Fitting a minibinder to a helical surface of a tail fiber assembly protein

A surface that mixes hydrocarbon with charge poses a chemical problem: a binder must cover the greasy side chains without stranding the polar ones away from water. The site on the tail fiber assembly protein of Atlantibacter hermannii was such a surface, with leucines, an isoleucine and a phenylalanine lying among serines, amides and charged residues on helices. None of the binders described here was made or tested, so every structure and outcome is a prediction.

Target sequence: MKYAIIENGVVTNIVMWDGQVEGEANPFEGLKLIQVNDEQIGIGYTVKKGNFQPPLPSKEQLVTQAMENKQHLIESVSQYVNNKQWPSKLALGRLNNEEKEAFNKWLDYLDELTKIDPSSSPDIEWPKEPQQQ

Starting binder, 88 residues: SMSFEELLKEFEKVVDEIHEELKDLGLSEDQKNALKWMLRLGLAAREARGELPHPNPKEAKKVLKKALKEGKDFKEVLKVAEEIAKAQ

Structure prediction before any mutation:
Amino acid sequence: MKYAIIENGVVTNIVMWDGQVEGEANPFEGLKLIQVNDEQIGIGYTVKKGNFQPPLPSKEQLVTQAMENKQHLIESVSQYVNNKQWPSKLALGRLNNEEKEAFNKWLDYLDELTKIDPSSSPDIEWPKEPQQQ
Amino acid sequence: SMSFEELLKEFEKVVDEIHEELKDLGLSEDQKNALKWMLRLGLAAREARGELPHPNPKEAKKVLKKALKEGKDFKEVLKVAEEIAKAQ
Repeated sequence: MKYAIIENGVVTNIVMWDGQVEGEANPFEGLKLIQVNDEQIGIGYTVKKGNFQPPLPSKEQLVTQAMENKQHLIESVSQYVNNKQWPSKLALGRLNNEEKEAFNKWLDYLDELTKIDPSSSPDIEWPKEPQQQ
Repeated sequence: SMSFEELLKEFEKVVDEIHEELKDLGLSEDQKNALKWMLRLGLAAREARGELPHPNPKEAKKVLKKALKEGKDFKEVLKVAEEIAKAQ
């Protein structure tokens, strides 16, 4: 039978044990063991009221996720602006006032994105994307 | 050493210098702004990826001046500006 060893609400080890203590000292005496049915439960899982949850993301993982999100959002600005051909239309004098205003709002959004510091995770307030046209 | 904002200002200065050095091309204010915005887009994408070292403003100036002197379509010049700022 598969058992999770729990310390301070965290799975620290997984053992196979038949559950027998007769005639010999308990090899796991003083440890908290919970039998686990789910093969996915492993070291680093957290347990609360008998419910197992995947490991919480580390600060490093949260920072990496924020860096990837920032990169994705900035690339999306570039794709949107270039798909609208706003820079080339501006250069040719073909951008009307509404389009210039929209372009400026997207550049302001870009400026806010570049100021995001991923190392401030999880306390990041992502700017809202401008309304698409 | 150089902050993103300082680097951006250096690249915006490159556009102004090209305009002054190539006055006979008659770049409009809108053309200058379009170039500056493409450089901003490229630099922001580079900053988000964490790539270092930053692109050299003097090298970017040389490449952009060459593209303008060669009479490339301005849409192509804008693409060059973004790619220079994104790449080493």

The binder initially leaned on its second helix. Trp37 lay against target Leu90, Phe103 and Leu107, while Arg40, Leu41 and Ala44 gathered around target Leu110. The fourth helix reached the target near Pro87 and Ser88. Each variant was compared with the template, meaning the best design so far. All mutations were in the binder.

The first variant combined His19→Tyr, Ala44→Leu and Glu47→Arg, and by the model's reckoning it bound far more weakly than the template. Ala44, on the second helix, had nestled against target Ile74 and Leu110, whereas His19 and Glu47 had no lasting partners on the target. The variant could not be placed reliably. Leucine may have been too bulky for an alanine's space, but the three mutations could not be separated.

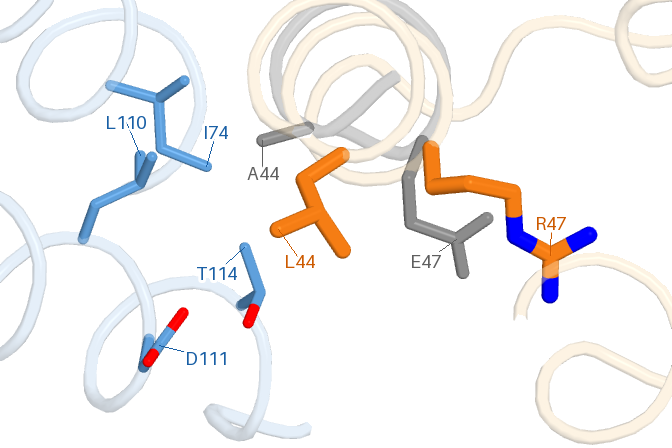
Ala44→Leu and Glu47→Arg, laid onto the template's pose near target Ile74, Leu110, Asp111 and Thr114, with old side chains gray, new ones orange and target residues blue. Each close-up shows one of several predicted models, with close polar atoms joined by dashes; a bond that most other predictions lack is treated as absent in the text.

With Leu41→Phe and Leu78→Met, the design was predicted to be a worse binder. Leu41 had rested on target Ser78 and Leu110, and the fourth helix's Leu78 on target Pro87 and Ser88. No dependable pose emerged. Both replacements were still hydrophobic, which suggested that shape mattered in at least one of these places.

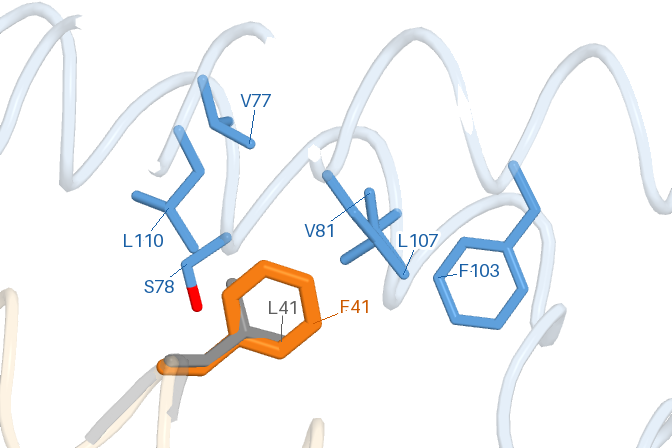
Leu41→Phe among target Ser78, Val81, Phe103, Leu107 and Leu110.

Arg40→Phe with Lys75→Arg gave a large predicted improvement and became the template. Arg40 had touched target Leu110 and formed a salt bridge with Asp111; phenylalanine gave up the bridge and lay across Leu110, Asp111 and Thr114. On the fourth helix, Arg75 kept lysine's contact with target Ser88 and added Leu92. Elsewhere, binder Ala34 met target Ala91, Leu41 shifted toward target Val81, and Glu82 lost its hydrogen bond to target Ser78. An exposed salt bridge competes with water, so broader packing could plausibly outweigh it, though either mutation might have supplied the gain.

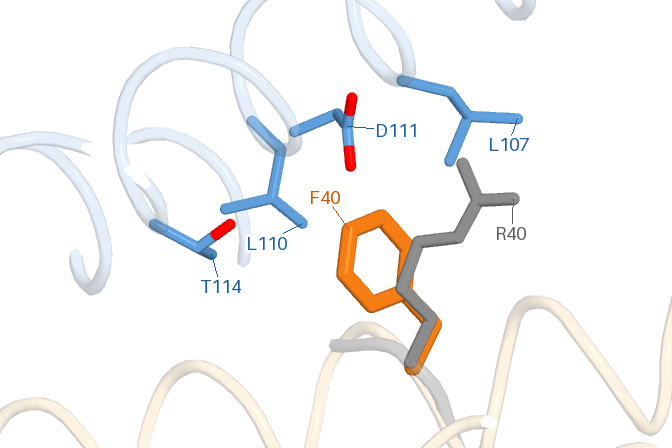
Arg40→Phe beside target Leu107, Leu110, Asp111 and Thr114.

Met38→Thr, Leu41→Val and Arg75→Lys together raised predicted binding, and all three were carried forward. Threonine only grazed target Pro87, which methionine had pressed against, and Lys75 kept target Ser88 but let go of Leu92. Val41 sat on target Ser78 and Leu110, where the template's leucine had leaned on Val81. Shorter side chains may have let the second helix seat more comfortably.

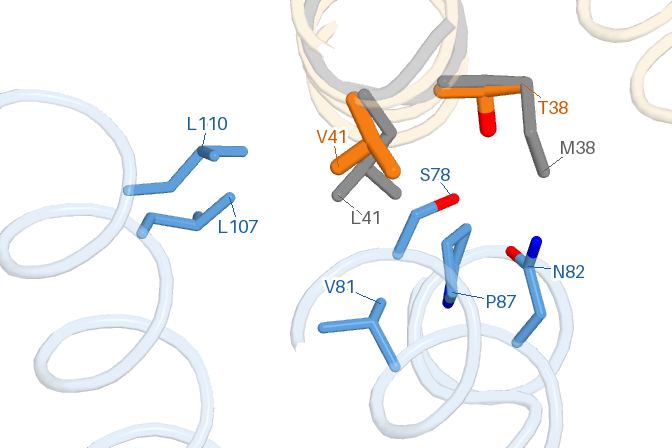
Leu41→Val and Met38→Thr near target Ser78, Val81, Pro87 and Leu110.

The model judged Phe4→Leu, Val41→Arg and Ala44→Ser to make a much weaker binder, and found no convincing placement for it. Phe4, on the first helix, had touched target Thr114, and Val41 and Ala44 had both covered target Leu110. Putting a charge and a hydroxyl against that leucine probably cost hydration without offering polar partners in return.

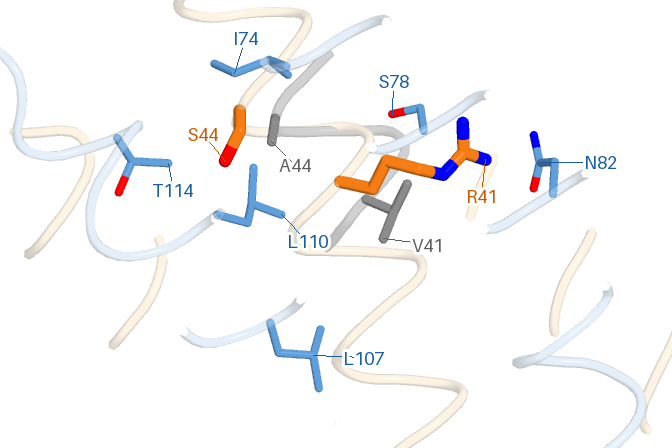
Val41→Arg and Ala44→Ser near target Ile74, Ser78, Leu107 and Leu110.

A variant bearing Ala44→Trp, Lys75→Ser and Leu78→Met was also expected to be a far worse binder. The original residues had met target Leu110, Ser88, and Pro87 with Ser88, respectively. The new pose was too uncertain to read. Tryptophan could have propped the second helix away from the target, while serine may have been too short to do lysine's job.

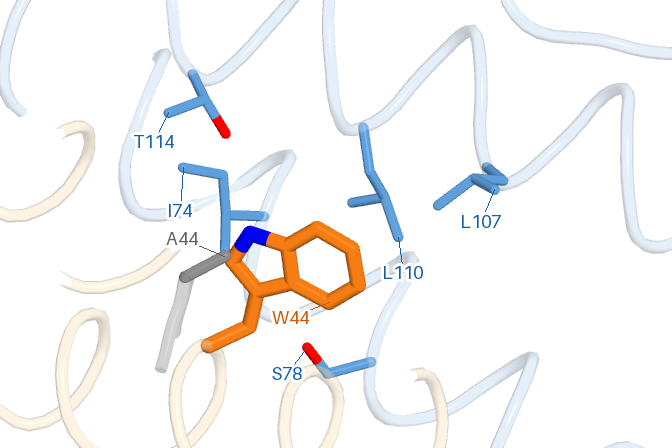
Ala44→Trp near target Ile74, Leu107, Leu110 and Thr114.

Ala48→Glu with Glu82→Pro was a steep predicted regression, again without a trustworthy pose. Ala48, farther along the second helix, had fitted against target Gln71 and Ile74, and binder Glu82 had hydrogen-bonded to target Asn82. Glutamate may have crowded a close contact with a charge. Proline could not preserve the side-chain hydrogen bond and may also have distorted the fourth helix.

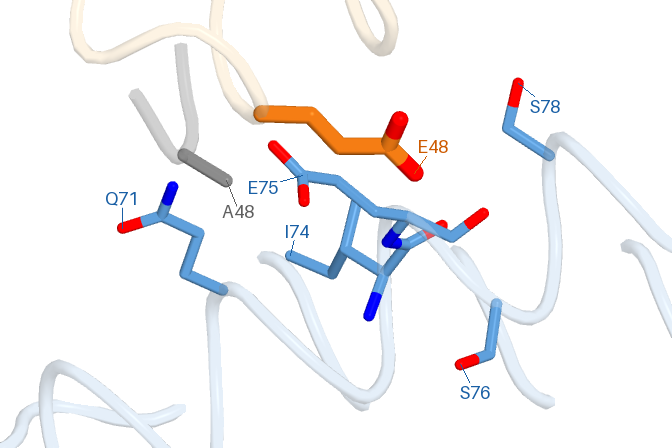
Ala48→Glu, laid onto the template's pose near target Gln71, Ile74 and Glu75.

Trp37→Ala and Lys75→Arg moved predicted binding up, and this variant became the template. Despite its size, Ala37 still touched target Phe103 and Leu107, as tryptophan had. Arg75 regained target Leu92 alongside Ser88, and binder Asp30 formed a new salt bridge with target Lys100. The large ring was evidently dispensable, and removing it perhaps eased the helix's approach, although the arginine may have contributed.

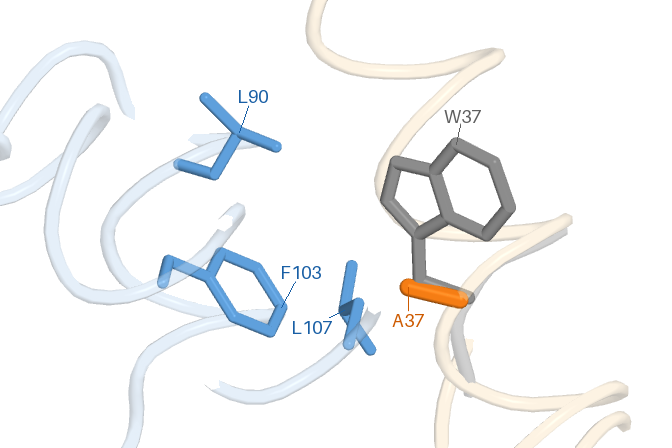
Trp37→Ala facing target Leu90, Phe103 and Leu107.

By the model's estimate, Phe40→Met, Ala48→Leu and Leu78→Gln produced a far weaker binder, which docked differently. Position 40 left target Leu107, Leu110 and Asp111 for Pro87. Position 48 left target Gln71 and Ile74 for Leu90, Phe103 and Asn104. Gln78 left target Pro87 and Ser88, hydrogen-bonding to Gln71 and touching Glu75 instead. These new contacts belonged to another arrangement, so they said little about fit in the original one.

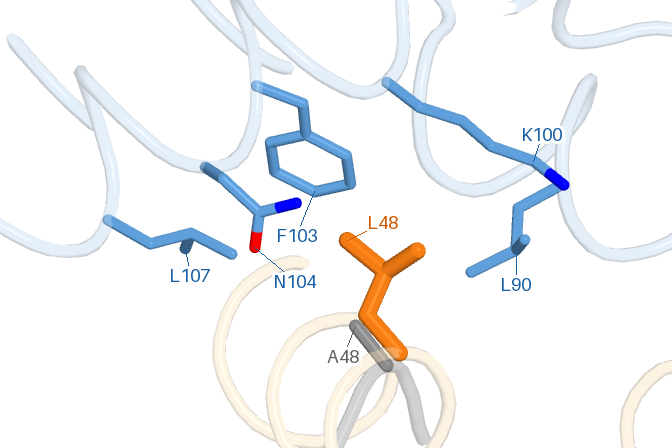
Ala48→Leu, with the old binder laid onto the new pose, near target Leu90, Phe103 and Asn104.

Phe4→Ser with Ala44→Tyr made a much worse binder in the prediction. Tyr44 kept alanine's contact with target Leu110, reached Thr114 and hydrogen-bonded to Asp111, while Ser4 lost phenylalanine's hold on Thr114. The added contacts did not rescue the pair. Losing Phe4 may have been costly, or the tyrosine may have strained the fit.

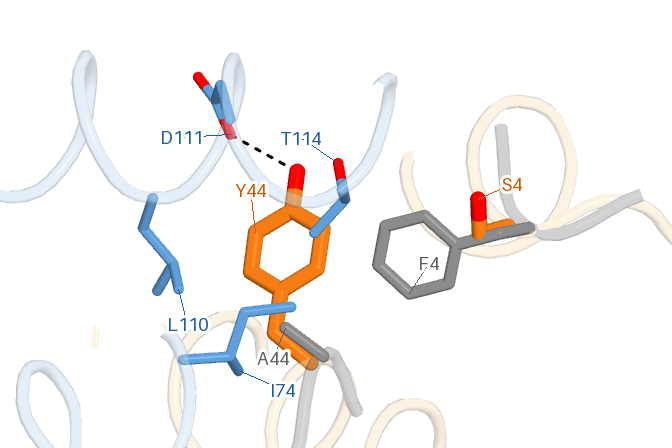
Ala44→Tyr and Phe4→Ser near target Ile74, Leu110, Asp111 and Thr114.

Val41→Ala and Arg49→Ile amounted to a large computed step backward, leaving the docking unresolved. Val41 had covered target Ser78 and Leu110, and Arg49 had lain against target Gln71. Alanine may have left a gap, and isoleucine may have suited that polar glutamine less well than a long, flexible arginine.

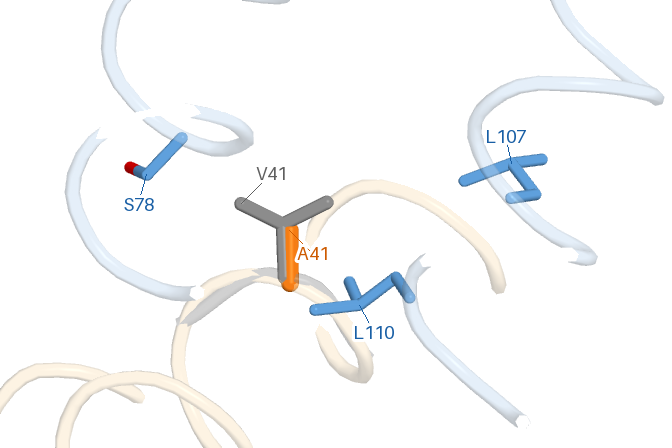
Val41→Ala, laid onto the template's pose near target Ser78, Leu107 and Leu110.

Asp30→Phe and Val41→Ile sent predicted binding sharply down. Phe30, on the second helix, kept target Leu90 and added Ala91 and Gly93, but forfeited the salt bridge to Lys100. Ile41 added target Val81 and Leu107 to Ser78 and Leu110, while binder Ala37 lost Leu107. The missing charge could explain the decline, as could isoleucine's extra carbon nudging the helix outward.

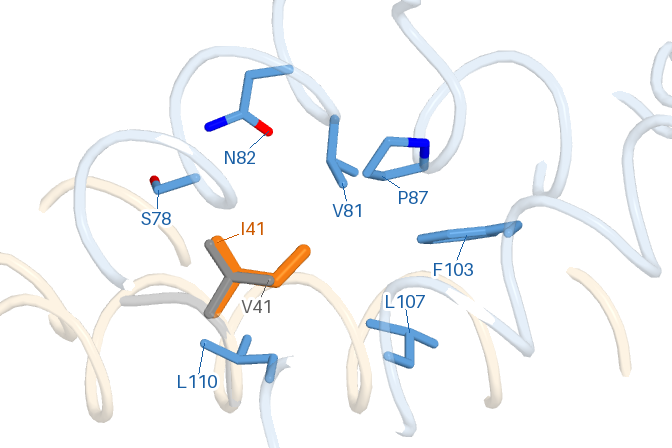
Val41→Ile among target Ser78, Val81, Leu107 and Leu110.

The model reckoned Glu5→Gln with Ala45→Asn about as good as the template, which stayed in place. Glu5, on the first helix, had no steady partner, but Gln5 hydrogen-bonded to target Thr114 and touched Lys115. Ala45 had only brushed target Ile74, whereas Asn45 met target Glu75 and hydrogen-bonded to Ser78. Binder Phe40 also picked up Thr114. The new hydrogen bonds may merely have replaced those made with water.

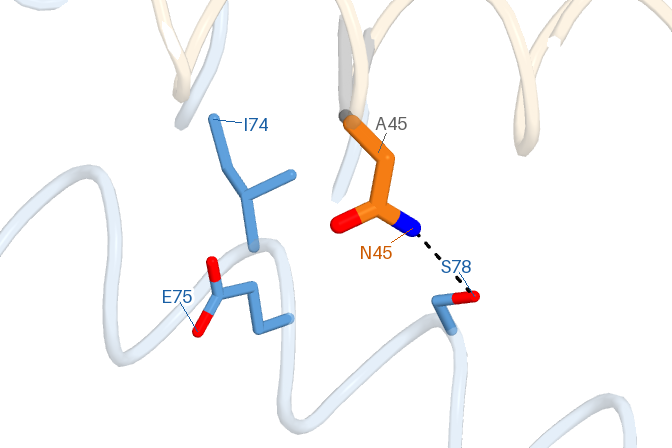
Ala45→Asn beside target Ile74, Glu75 and Ser78.

Asp30→Gln with Ala48→His was predicted to bind far worse, and its position on the target was unclear. Asp30 had touched target Leu90 and paired with Lys100, a charge pairing that neutral glutamine could not reproduce. Histidine may also have been too large where Ala48 had tucked against target Gln71 and Ile74.

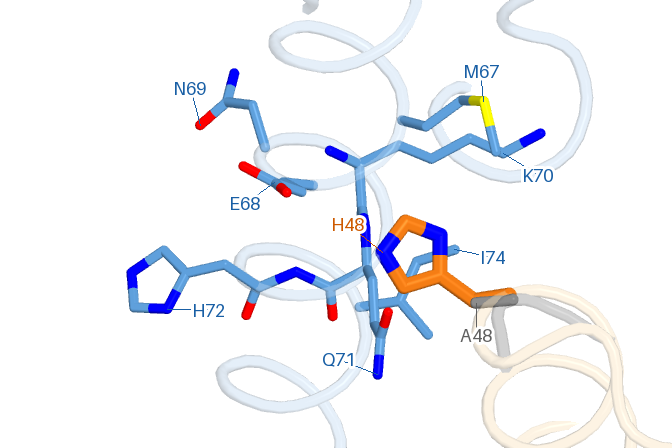
Ala48→His, laid onto the template's pose near target Lys70, Gln71 and Ile74.

Glu5→Asp with Arg75→Ala was a predicted regression. Neither acid at position 5 held the target, but Ala75 lost arginine's contacts with target Ser88 and Leu92, and binder Phe40 slipped off target Leu107. Shortening position 75 was therefore the likelier cause.

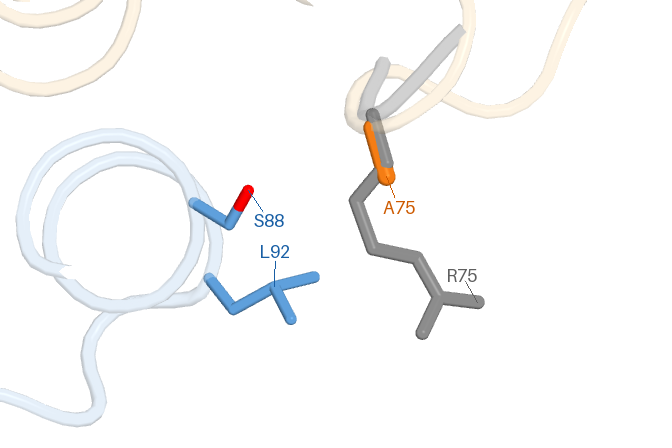
Arg75→Ala opposite target Ser88 and Leu92.

Ala34→Asp, Thr38→Trp and Arg75→Thr lowered modelled binding greatly, and no reliable complex was obtained. Ala34 had fitted against target Pro87 and Ala91, Thr38 had skimmed Pro87, and Arg75 had spanned Ser88 and Leu92. A charge against nonpolar residues, a bulky ring and a shortened reach were each plausible liabilities.

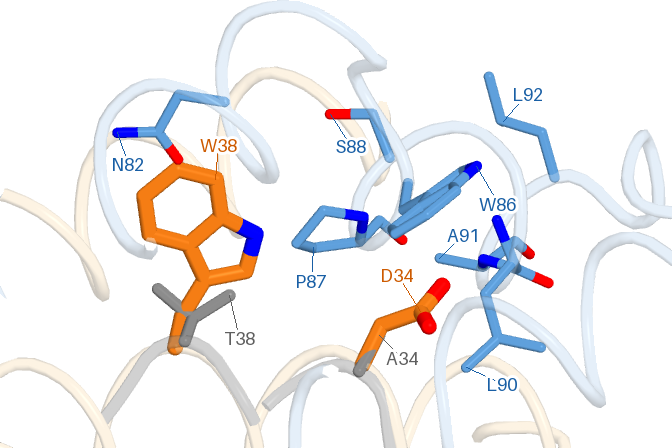
Ala34→Asp and Thr38→Trp, laid onto the template's pose near target Pro87, Ser88, Leu90 and Ala91.

The best design overall was the template that emerged from Trp37→Ala and Lys75→Arg, which also carried Thr38, Phe40 and Val41. It was predicted to bind far better than the starting design, with a confidently modelled interface.

Final binder: SMSFEELLKEFEKVVDEIHEELKDLGLSEDQKNALKATLFVGLAAREARGELPHPNPKEAKKVLKKALKEGKDFREVLKVAEEIAKAQ

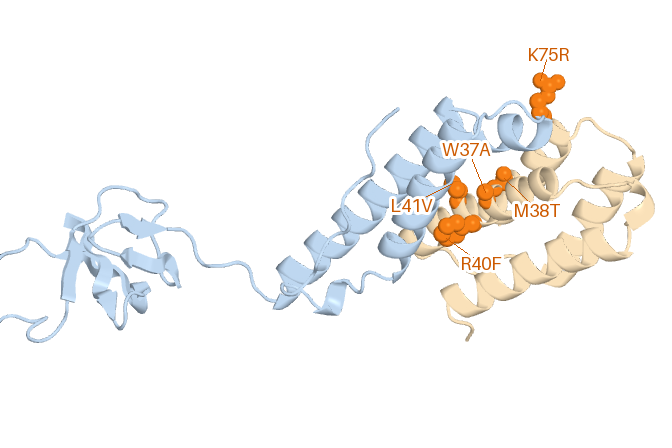
The final complex, with the target pale blue, the binder pale orange and side chains that differ from the start shown as orange spheres.

Because mutations always came in groups, the lessons about single positions remained inferences. The predictions favored a close-fitting, largely nonpolar second helix: Phe40 over target Leu107, Leu110 and Asp111, a compact Val41 against target Ser78 and Leu110, and a modest threonine at 38. They favored alanines at 34, 37, 44 and 48, facing target Pro87 and Ala91, Phe103 and Leu107, Leu110, and Gln71 and Ile74, respectively. Around this core, they favored an acidic Asp30 for target Lys100, a long arginine or lysine at 75 for target Ser88, and Leu78 on target Pro87. The best design also kept Phe4 on target Thr114, Arg49 on Gln71, and Gln31 and Phe74 on Ala91.

The predictions argued against bulk or added polarity at 34, 44 and 48, going larger or smaller than valine at 41, neutralizing 30, and shortening 75. Extra contacts alone were no assurance of better predicted binding on this surface.